# Side-chain changes in a minibinder against a saurian C2 domain protein

The starting design was a helical minibinder of 93 residues, set against the strands and neighbouring loops of a C2 domain-containing protein from Sauria. All structures and binding effects described here came from computation, and none is an experimental finding.

Target sequence: MNAVSLSKTPSEHGDIQFSLSYNDYLGRLTVVVLRARGLKLQDESRAVSVYVKVSLMNHNKLVRSKKTAAVLGSPNPEYNESFSFKANQTELDTASLSLSVLQNTEEKPHMLGRVVVGPYMYSRGKELEHWNEMISKPKELVKQWHALCYST

Starting binder sequence: DEYVIILDVLMENLAVVVEKRGKVSYDDLSKISDDIVDKFVKRLKKYLPDESKERLREIVKQVFKELREVIKDPLDEDELFDAVERIVFKILR

Folding the sequences together gives this model.
Amino acid sequence: MNAVSLSKTPSEHGDIQFSLSYNDYLGRLTVVVLRARGLKLQDESRAVSVYVKVSLMNHNKLVRSKKTAAVLGSPNPEYNESFSFKANQTELDTASLSLSVLQNTEEKPHMLGRVVVGPYMYSRGKELEHWNEMISKPKELVKQWHALCYST
Amino acid sequence: DEYVIILDVLMENLAVVVEKRGKVSYDDLSKISDDIVDKFVKRLKKYLPDESKERLREIVKQVFKELREVIKDPLDEDELFDAVERIVFKILR
């Protein structure tokens, strides 16, 4: 790359890339968190680190969370970490995944952005398409970029 | 995709063991014979026909070797699957 004027511009709060796969025999959902880009870091102190918290929800209630290792001082962190969650096929209609990008601070983590993927009840557009493609393609990792939101 | 295929085959077969025993111990893993490894390779070959049996065999043996190295107390299903996931992802990275 040479010019910053190329066609792809990050979303206002950055983007996150991850892959999804679902094993319907085991009832397990696999998430591979690949990277984020264009993050707007707070406090740009040199000790700043950023991680992703992946949360399985059911009926909009937290079931389980897992988190990546933190990556130091980058608006374009790479993670390359795989997580899986128990989610029976009968629970998928009311399940969703929330991915939050958090910056460590001295007191408590600060959220830089978030995205939810899930069925039509919880998501739309690219997030819904990713979820549905995951379900339709067993034995495949379905990879997509998603815009991060800082809601409300 | 090679990662999720290998992960799924290993987890699906290990799930049968966990269902019968509740937990998987070092001793359970130490009894994994060449015949058992060959069964995994045969199942993997169904989904990965272009991969050599030798490569698949080396991957499976390495996964069980590393799993034995990290197990101290018997693992329940969630602990076992988390360990297998971490190891397989590392090997195929």
């Amino acid at each position: 790359m040479n010019a910053v004027s190329l066609s792809k511009t990050p979303s206002e709060h950055g983007d996150i890339q991850f892959s999804l796969s679902y094993n319907d025999y085991l009832g397990r959902l696999t998430v591979v968190v690949l990277r984020a880009r264009g993050l707007k870091l707070q406090d740009e102190s040199r000790a700043v680190s950023v991680y992703v918290k992946v949360s399985l929800m059911n009926h909009n209630k937290l079931v389980r969370s897992k988190k990546t290792a933190a990556v130091l001082g980058s608006p374009n962190p790479e993670y390359n970490e795989s997580f899986s969650f128990k989610a029976n096929q009968t629970e998928l209609d009311t399940a969703s995944l929330s991915l939050s990008v958090l910056q460590n601070t001295e007191e408590k983590p600060h959220m830089l952005g978030r995205v939810v993927v899930g069925p039509y009840m919880y998501s739309r557009g690219k997030e819904l398409e990713h979820w549905n493609e995951m379900i339709s393609k067993p034995k495949e990792l379905v990879k997509q970029w998603h815009a991060l939101c800082y809601s409300t | 995709d090679e990662y999720v295929i290998i992960l799924d085959v290993l987890m699906e077969n290990l799930a049968v063991v966990v269902e019968k025993r509740g937990k998987v111990s070092y001793d359970d893993l130490s009894k994994i014979s060449d015949d058992i490894v060959d069964k995994f390779v045969k199942r993997l070959k169904k989904y990965l026909p272009d991969e050599s049996k030798e490569r698949l065999r080396e991957i499976v043996k390495q996964v069980f070797k590393e799993l034995r190295e990290v197990i101290k107390d018997p693992l329940d299903e969630d602990e076992l699957f988390d360990a297998v996931e971490r190891i397989v992802f590392k090997i195929l990275r």

Helices 1 and 5 formed most of the interface. From helix 1, the binder's V4 lay against target residues K139, E140 and L141, while D8 and E12 bonded to the target's N23 and K139. From helix 5, D78 and D82 paired with the target's basic R28, R64 and K66, E85 hydrogen-bonded to its S82–S84 strand, and F89 covered its V32. Each candidate was made from, and compared with, the best design so far, termed the working design.

## F81Y, E85P and R93D

The F81Y/E85P/R93D variant's predicted engagement with the target remained steady. Y81 rested on target R28 as the phenylalanine had, and D93 lost a marginal contact with target N80. P85 gave up the glutamate's hydrogen bonds to the target's S82–S84 strand, which suggested that they contributed little overall, although the other changes could have masked a cost. The starting design was retained.

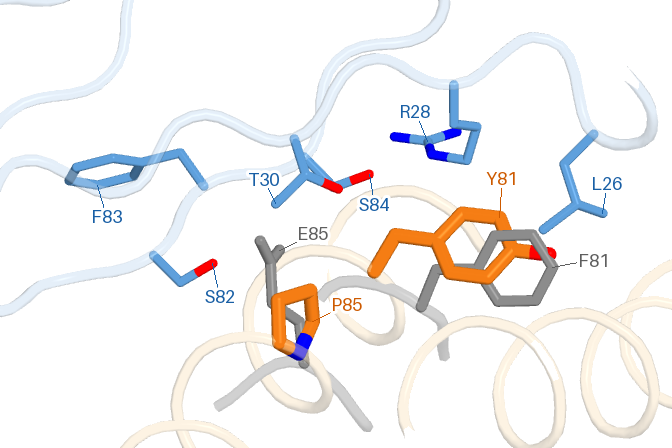
E85P and F81Y are shown near target R28, S82, F83 and S84, with old side chains in gray, new ones in orange and target residues in blue. Here and below, any dashes link polar atoms that lie close in one sampled model; a bond that most other predictions lack is treated as absent in the text.

## M11G

With M11G, expected affinity fell sharply, and the candidate was dropped. The methionine in helix 1 had leaned on target L26, whereas the glycine variant could not be placed reliably on the target. Glycine both removes that contact and favors a flexible backbone, so it may have weakened the helix.

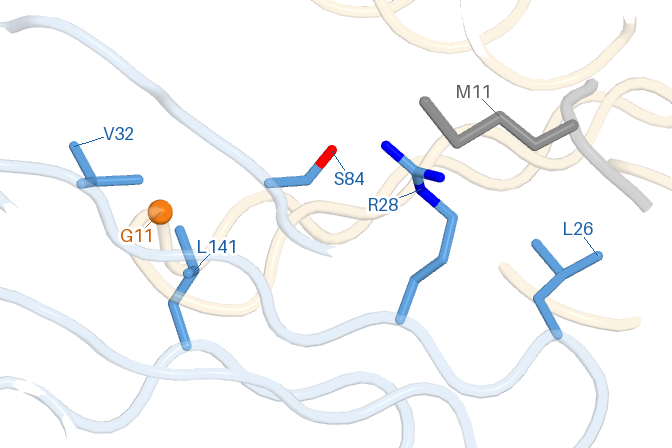
M11G is shown near target L26 and R28, with the variant laid onto the earlier design's pose.

## V4I, L7F and E85A

With V4I, L7F and E85A in place, modelled binding was far stronger, and this candidate became the working design. I4 kept the valine's contacts with target K139, E140 and L141 and also reached S21 and T30. F7, like the leucine, only grazed the target. A85 shed the glutamate's hydrogen bonds, while binder E77 gained salt bridges to target R28 and K86, and D1 and D8 each lost a bond to K139. Fuller nonpolar packing and relief from burying a charge were both plausible causes, but no single change could be credited.

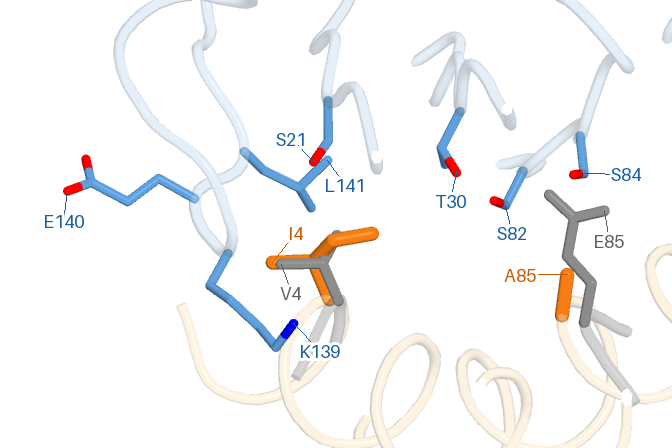
V4I and E85A are shown with target S21, T30, S82, S84, K139, E140 and L141.

## D8N, M11A and L80N

The D8N/M11A/L80N variant was predicted to engage the target about as well as the working design, and was not kept. N8 preserved the hydrogen bond to target N23 and added another to the K139 backbone. Binder position 80 made no lasting contact either way. A11 brushed target L26, as M11 did by this stage. Tolerance of alanine, a good helix former, suggested that glycine's cost had come from the backbone more than from lost bulk.

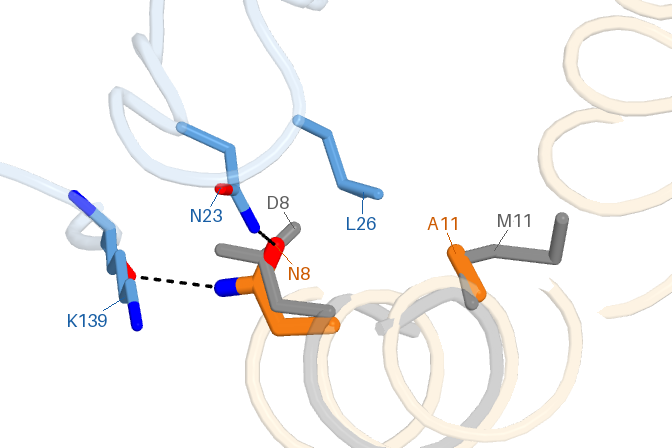
D8N and M11A are shown with target N23, L26 and K139.

## F89Y

Under F89Y, computed affinity stayed put, and phenylalanine was retained. Both rings lay over target V32, N80 and S82, and the added hydroxyl found no hydrogen-bond partner on the target. A salt bridge from binder D8 to target K139 returned without evident benefit.

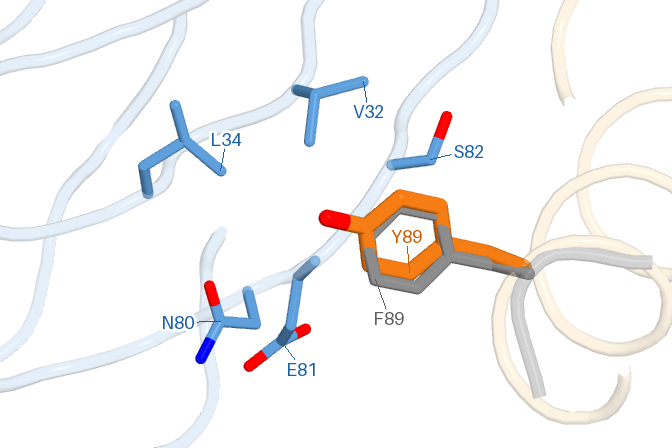
F89Y is shown with target V32, N80, E81 and S82.

## I4Q, A85Y and F89N

With I4Q, A85Y and F89N in place, predicted binding was much weaker, and the candidate was rejected. No dependable binding arrangement emerged. Polar amides had replaced the isoleucine beside target T30 and L141 and the ring over V32, while a bulky tyrosine had replaced the alanine facing target S82. Lost nonpolar packing, crowding or both could have been responsible.

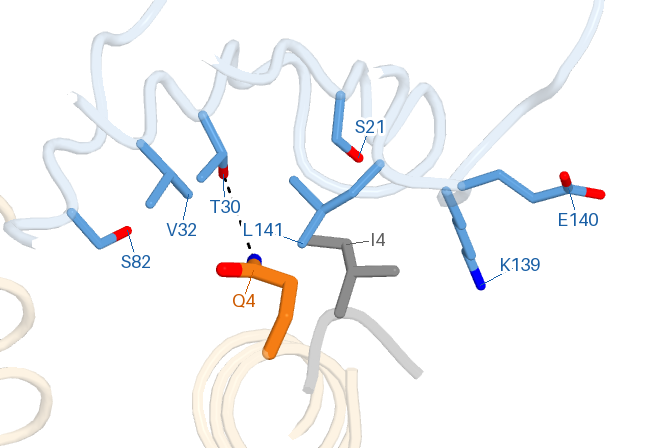
I4Q is shown with target S21, T30, K139, E140 and L141.

## E19R

The E19R variant's modelled engagement with the target intensified, and it became the working design. The glutamate in helix 1 had made no persistent contact, but arginine reached the backbone of target L26 and hydrogen-bonded to it. That bond apparently outweighed any repulsion from the target's nearby R28.

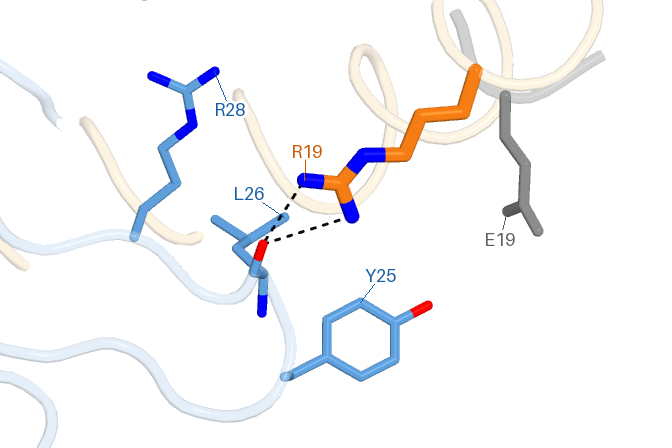
E19R is shown with target Y25, L26 and R28.

## Y3F

After Y3F, expected affinity was essentially unchanged, so tyrosine stayed. Removing the hydroxyl from this helix 1 residue cost the hydrogen bond to target S82, but the ring kept L141 and picked up T30. The bond was evidently dispensable, or was offset by new contacts, including one from binder D82 to the target's S84 backbone.

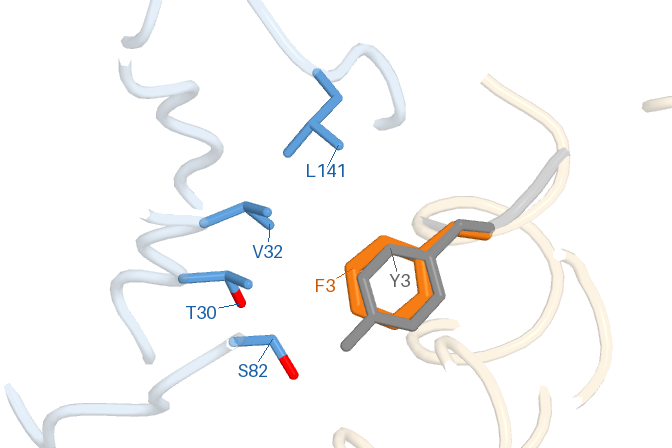
Y3F is shown with target T30, V32, S82 and L141.

## F89Y in the R19 background

With F89Y in place alongside R19, computed binding matched that of the working design, which was retained. Either ring contacted target V32 and N80. As before, the aromatic surface appeared to supply the contact, and the hydroxyl added nothing discernible.

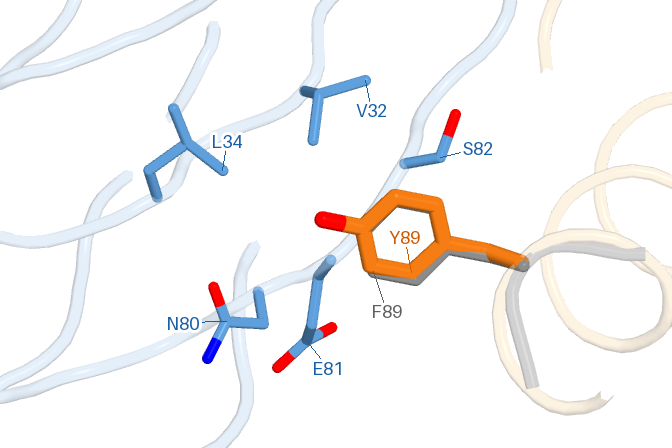
F89Y is shown beside target V32, L34 and N80.

## E12L

The E12L variant's predicted engagement with the target faded, and the change was discarded. The glutamate in helix 1 had formed a salt bridge with target K139, hydrogen-bonded to N23 and touched Y25 and L26. Leucine kept only the L26 contact, and binder I5 also lost touch with K139. A nonpolar side chain seemed unable to make up for the polar bonds to these target loops and the adjoining strand.

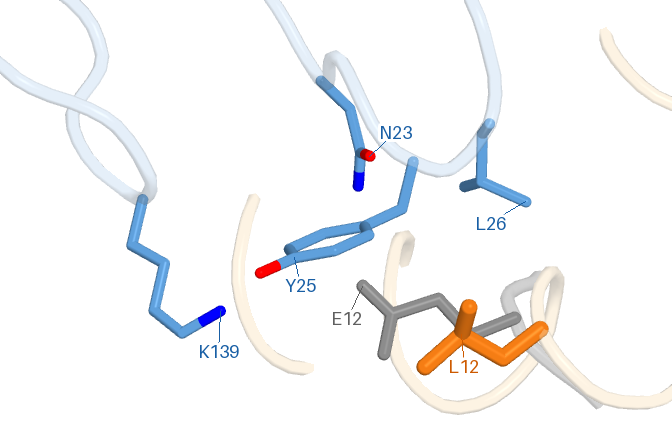
E12L is shown with target N23, Y25, L26 and K139.

## D1S, Y3F and I36N

On introduction of D1S, Y3F and I36N, modelled affinity held level, and none was carried forward. S1 touched target L141 as the aspartate had, and position 36, in helix 3, had no stable target contact with either side chain. F3 again exchanged its contact with target S82 for T30, this time also reaching V32, in keeping with the earlier tolerance of phenylalanine.

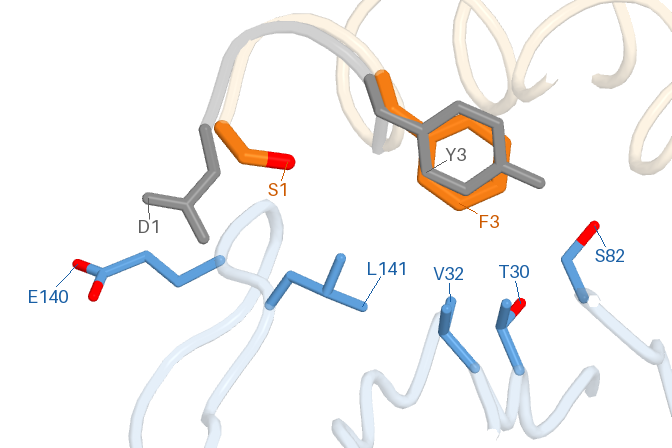
Y3F and D1S are shown with target T30, V32, S82 and L141.

## E77D

With E77D in place, binding was predicted to be weaker, and glutamate was kept. Aspartate preserved the salt bridge from helix 5 to target R28 but no longer lay against that side chain. Elsewhere, binder R19 lost its bond to the L26 backbone, and I4 and I5 lost contact with K139. The shorter side chain may have shifted the binder slightly, loosening the grip of helix 1.

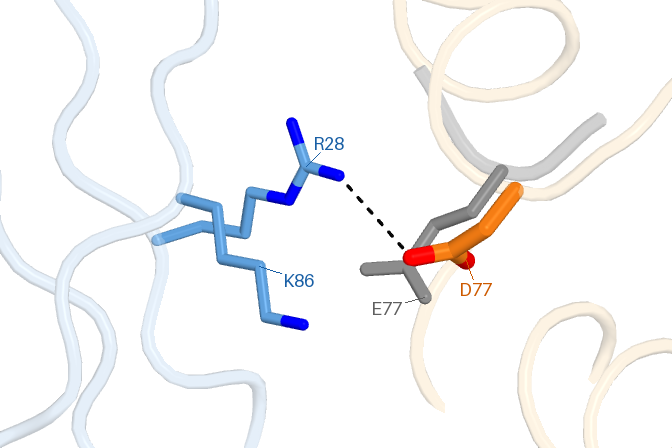
E77D is shown with target R28 and K86.

## D78L

The D78L variant's computed engagement with the target dropped steeply, and it was set aside. The aspartate in helix 5 had formed salt bridges with target R28, R64 and K66, and without it the binder had no well-defined placement. Leucine cannot balance such a cluster of positive charges, so this acid was probably a principal anchor.

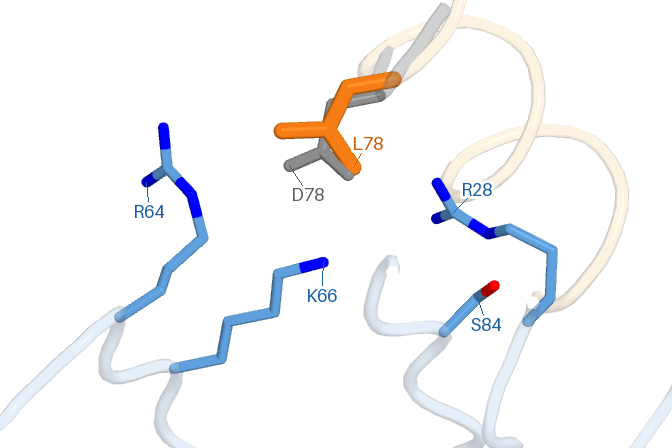
D78L is shown with target R28, R64 and K66.

## D1S

With D1S alone, expected affinity stayed where it was, and the change was not adopted. Both side chains touched target L141 from the binder's N-terminal loop, so the charge there appeared unimportant.

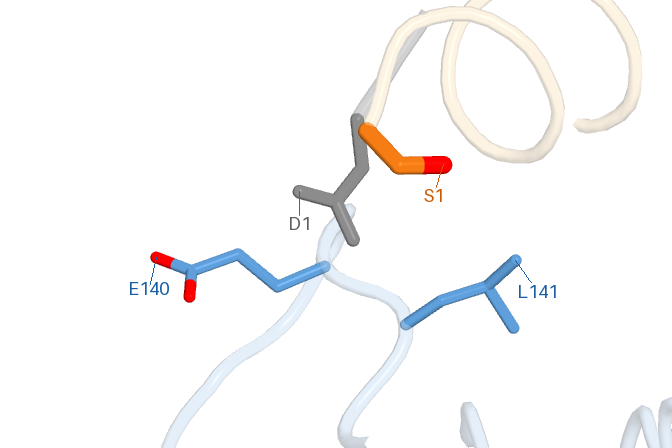
D1S is shown with target E140 and L141.

## D82Q

With D82Q in place, modelled binding was stronger, and the candidate became the working design. The aspartate in helix 5 had made a salt bridge to target K66. Glutamine held K66 through a hydrogen bond instead, bonded to the backbone of target S82 and S84, and lay against F83. Its longer reach and its amide, which both donates and accepts hydrogen bonds, probably suited the exposed strand backbone. Binder D78 still supplied a countercharge to K66.

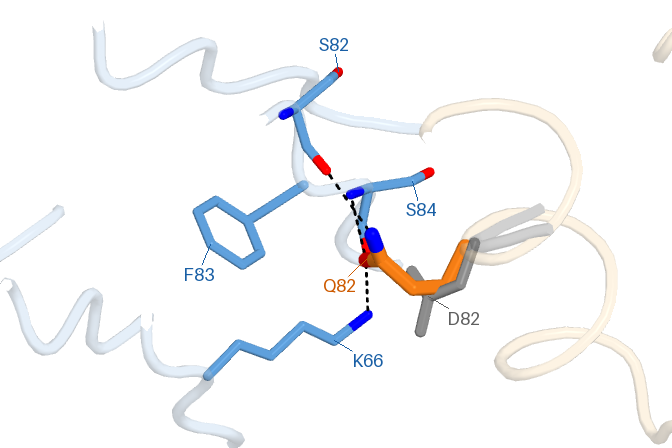
D82Q is shown with target K66, S82, F83 and S84.

## M11P, Y47F and A85F

The M11P/Y47F/A85F variant's predicted engagement with the target fell heavily, and it was rejected, with no trustworthy model of its contacts. Proline could have disrupted helix 1 near target L26, and phenylalanine could have crowded the space between A85 and target S82 and S84. Y47F removed a hydroxyl from the helix 3 residue touching target K139. These effects could not be separated.

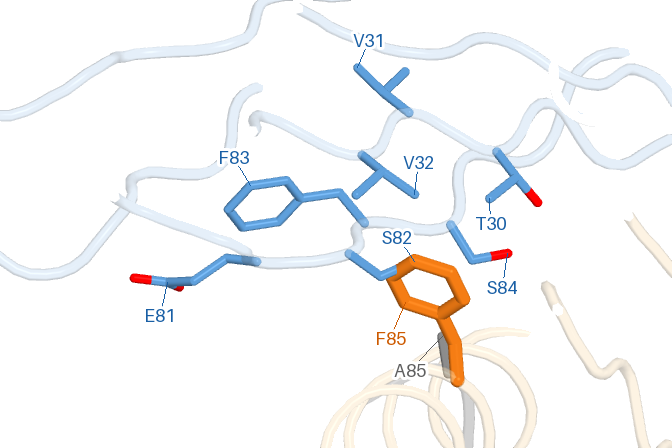
A85F is shown near target S82, F83 and S84, with the variant laid onto the earlier design's pose.

## The final design and the target's preferences

The best design carried V4I, L7F, E85A, E19R and D82Q. It was predicted to bind far more strongly than the starting design, through a confidently modelled interface.

Final binder sequence: DEYIIIFDVLMENLAVVVRKRGKVSYDDLSKISDDIVDKFVKRLKKYLPDESKERLREIVKQVFKELREVIKDPLDEDELFQAVARIVFKILR

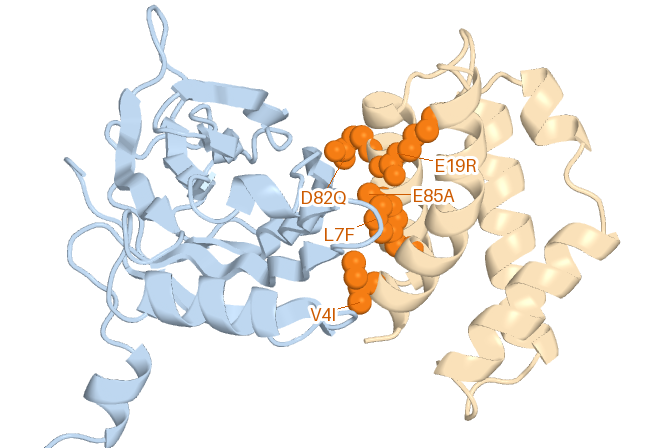
The final complex is shown with the target in pale blue, the binder in pale orange and side chains that differ from the start as orange spheres.

In helix 5, the predictions favored an acid at position 78 facing the target's R28, R64 and K66, glutamate over aspartate at 77, and glutamine at 82 to bond with the strand backbone. In helix 1, they favored glutamate at 12 for target K139 and arginine at 19 for the L26 backbone. Phenylalanine and tyrosine served about equally at binder positions 3 and 89, and position 1 accepted serine. Isoleucine at 4, phenylalanine at 7 and alanine at 85 were favored as a set.

The predictions argued against leucine in place of the acids at binder positions 12 and 78, and against glycine at 11. Proline at 11, polar residues at 4 and 89, and aromatic rings at 85 also warranted caution, although each was tested only alongside other changes.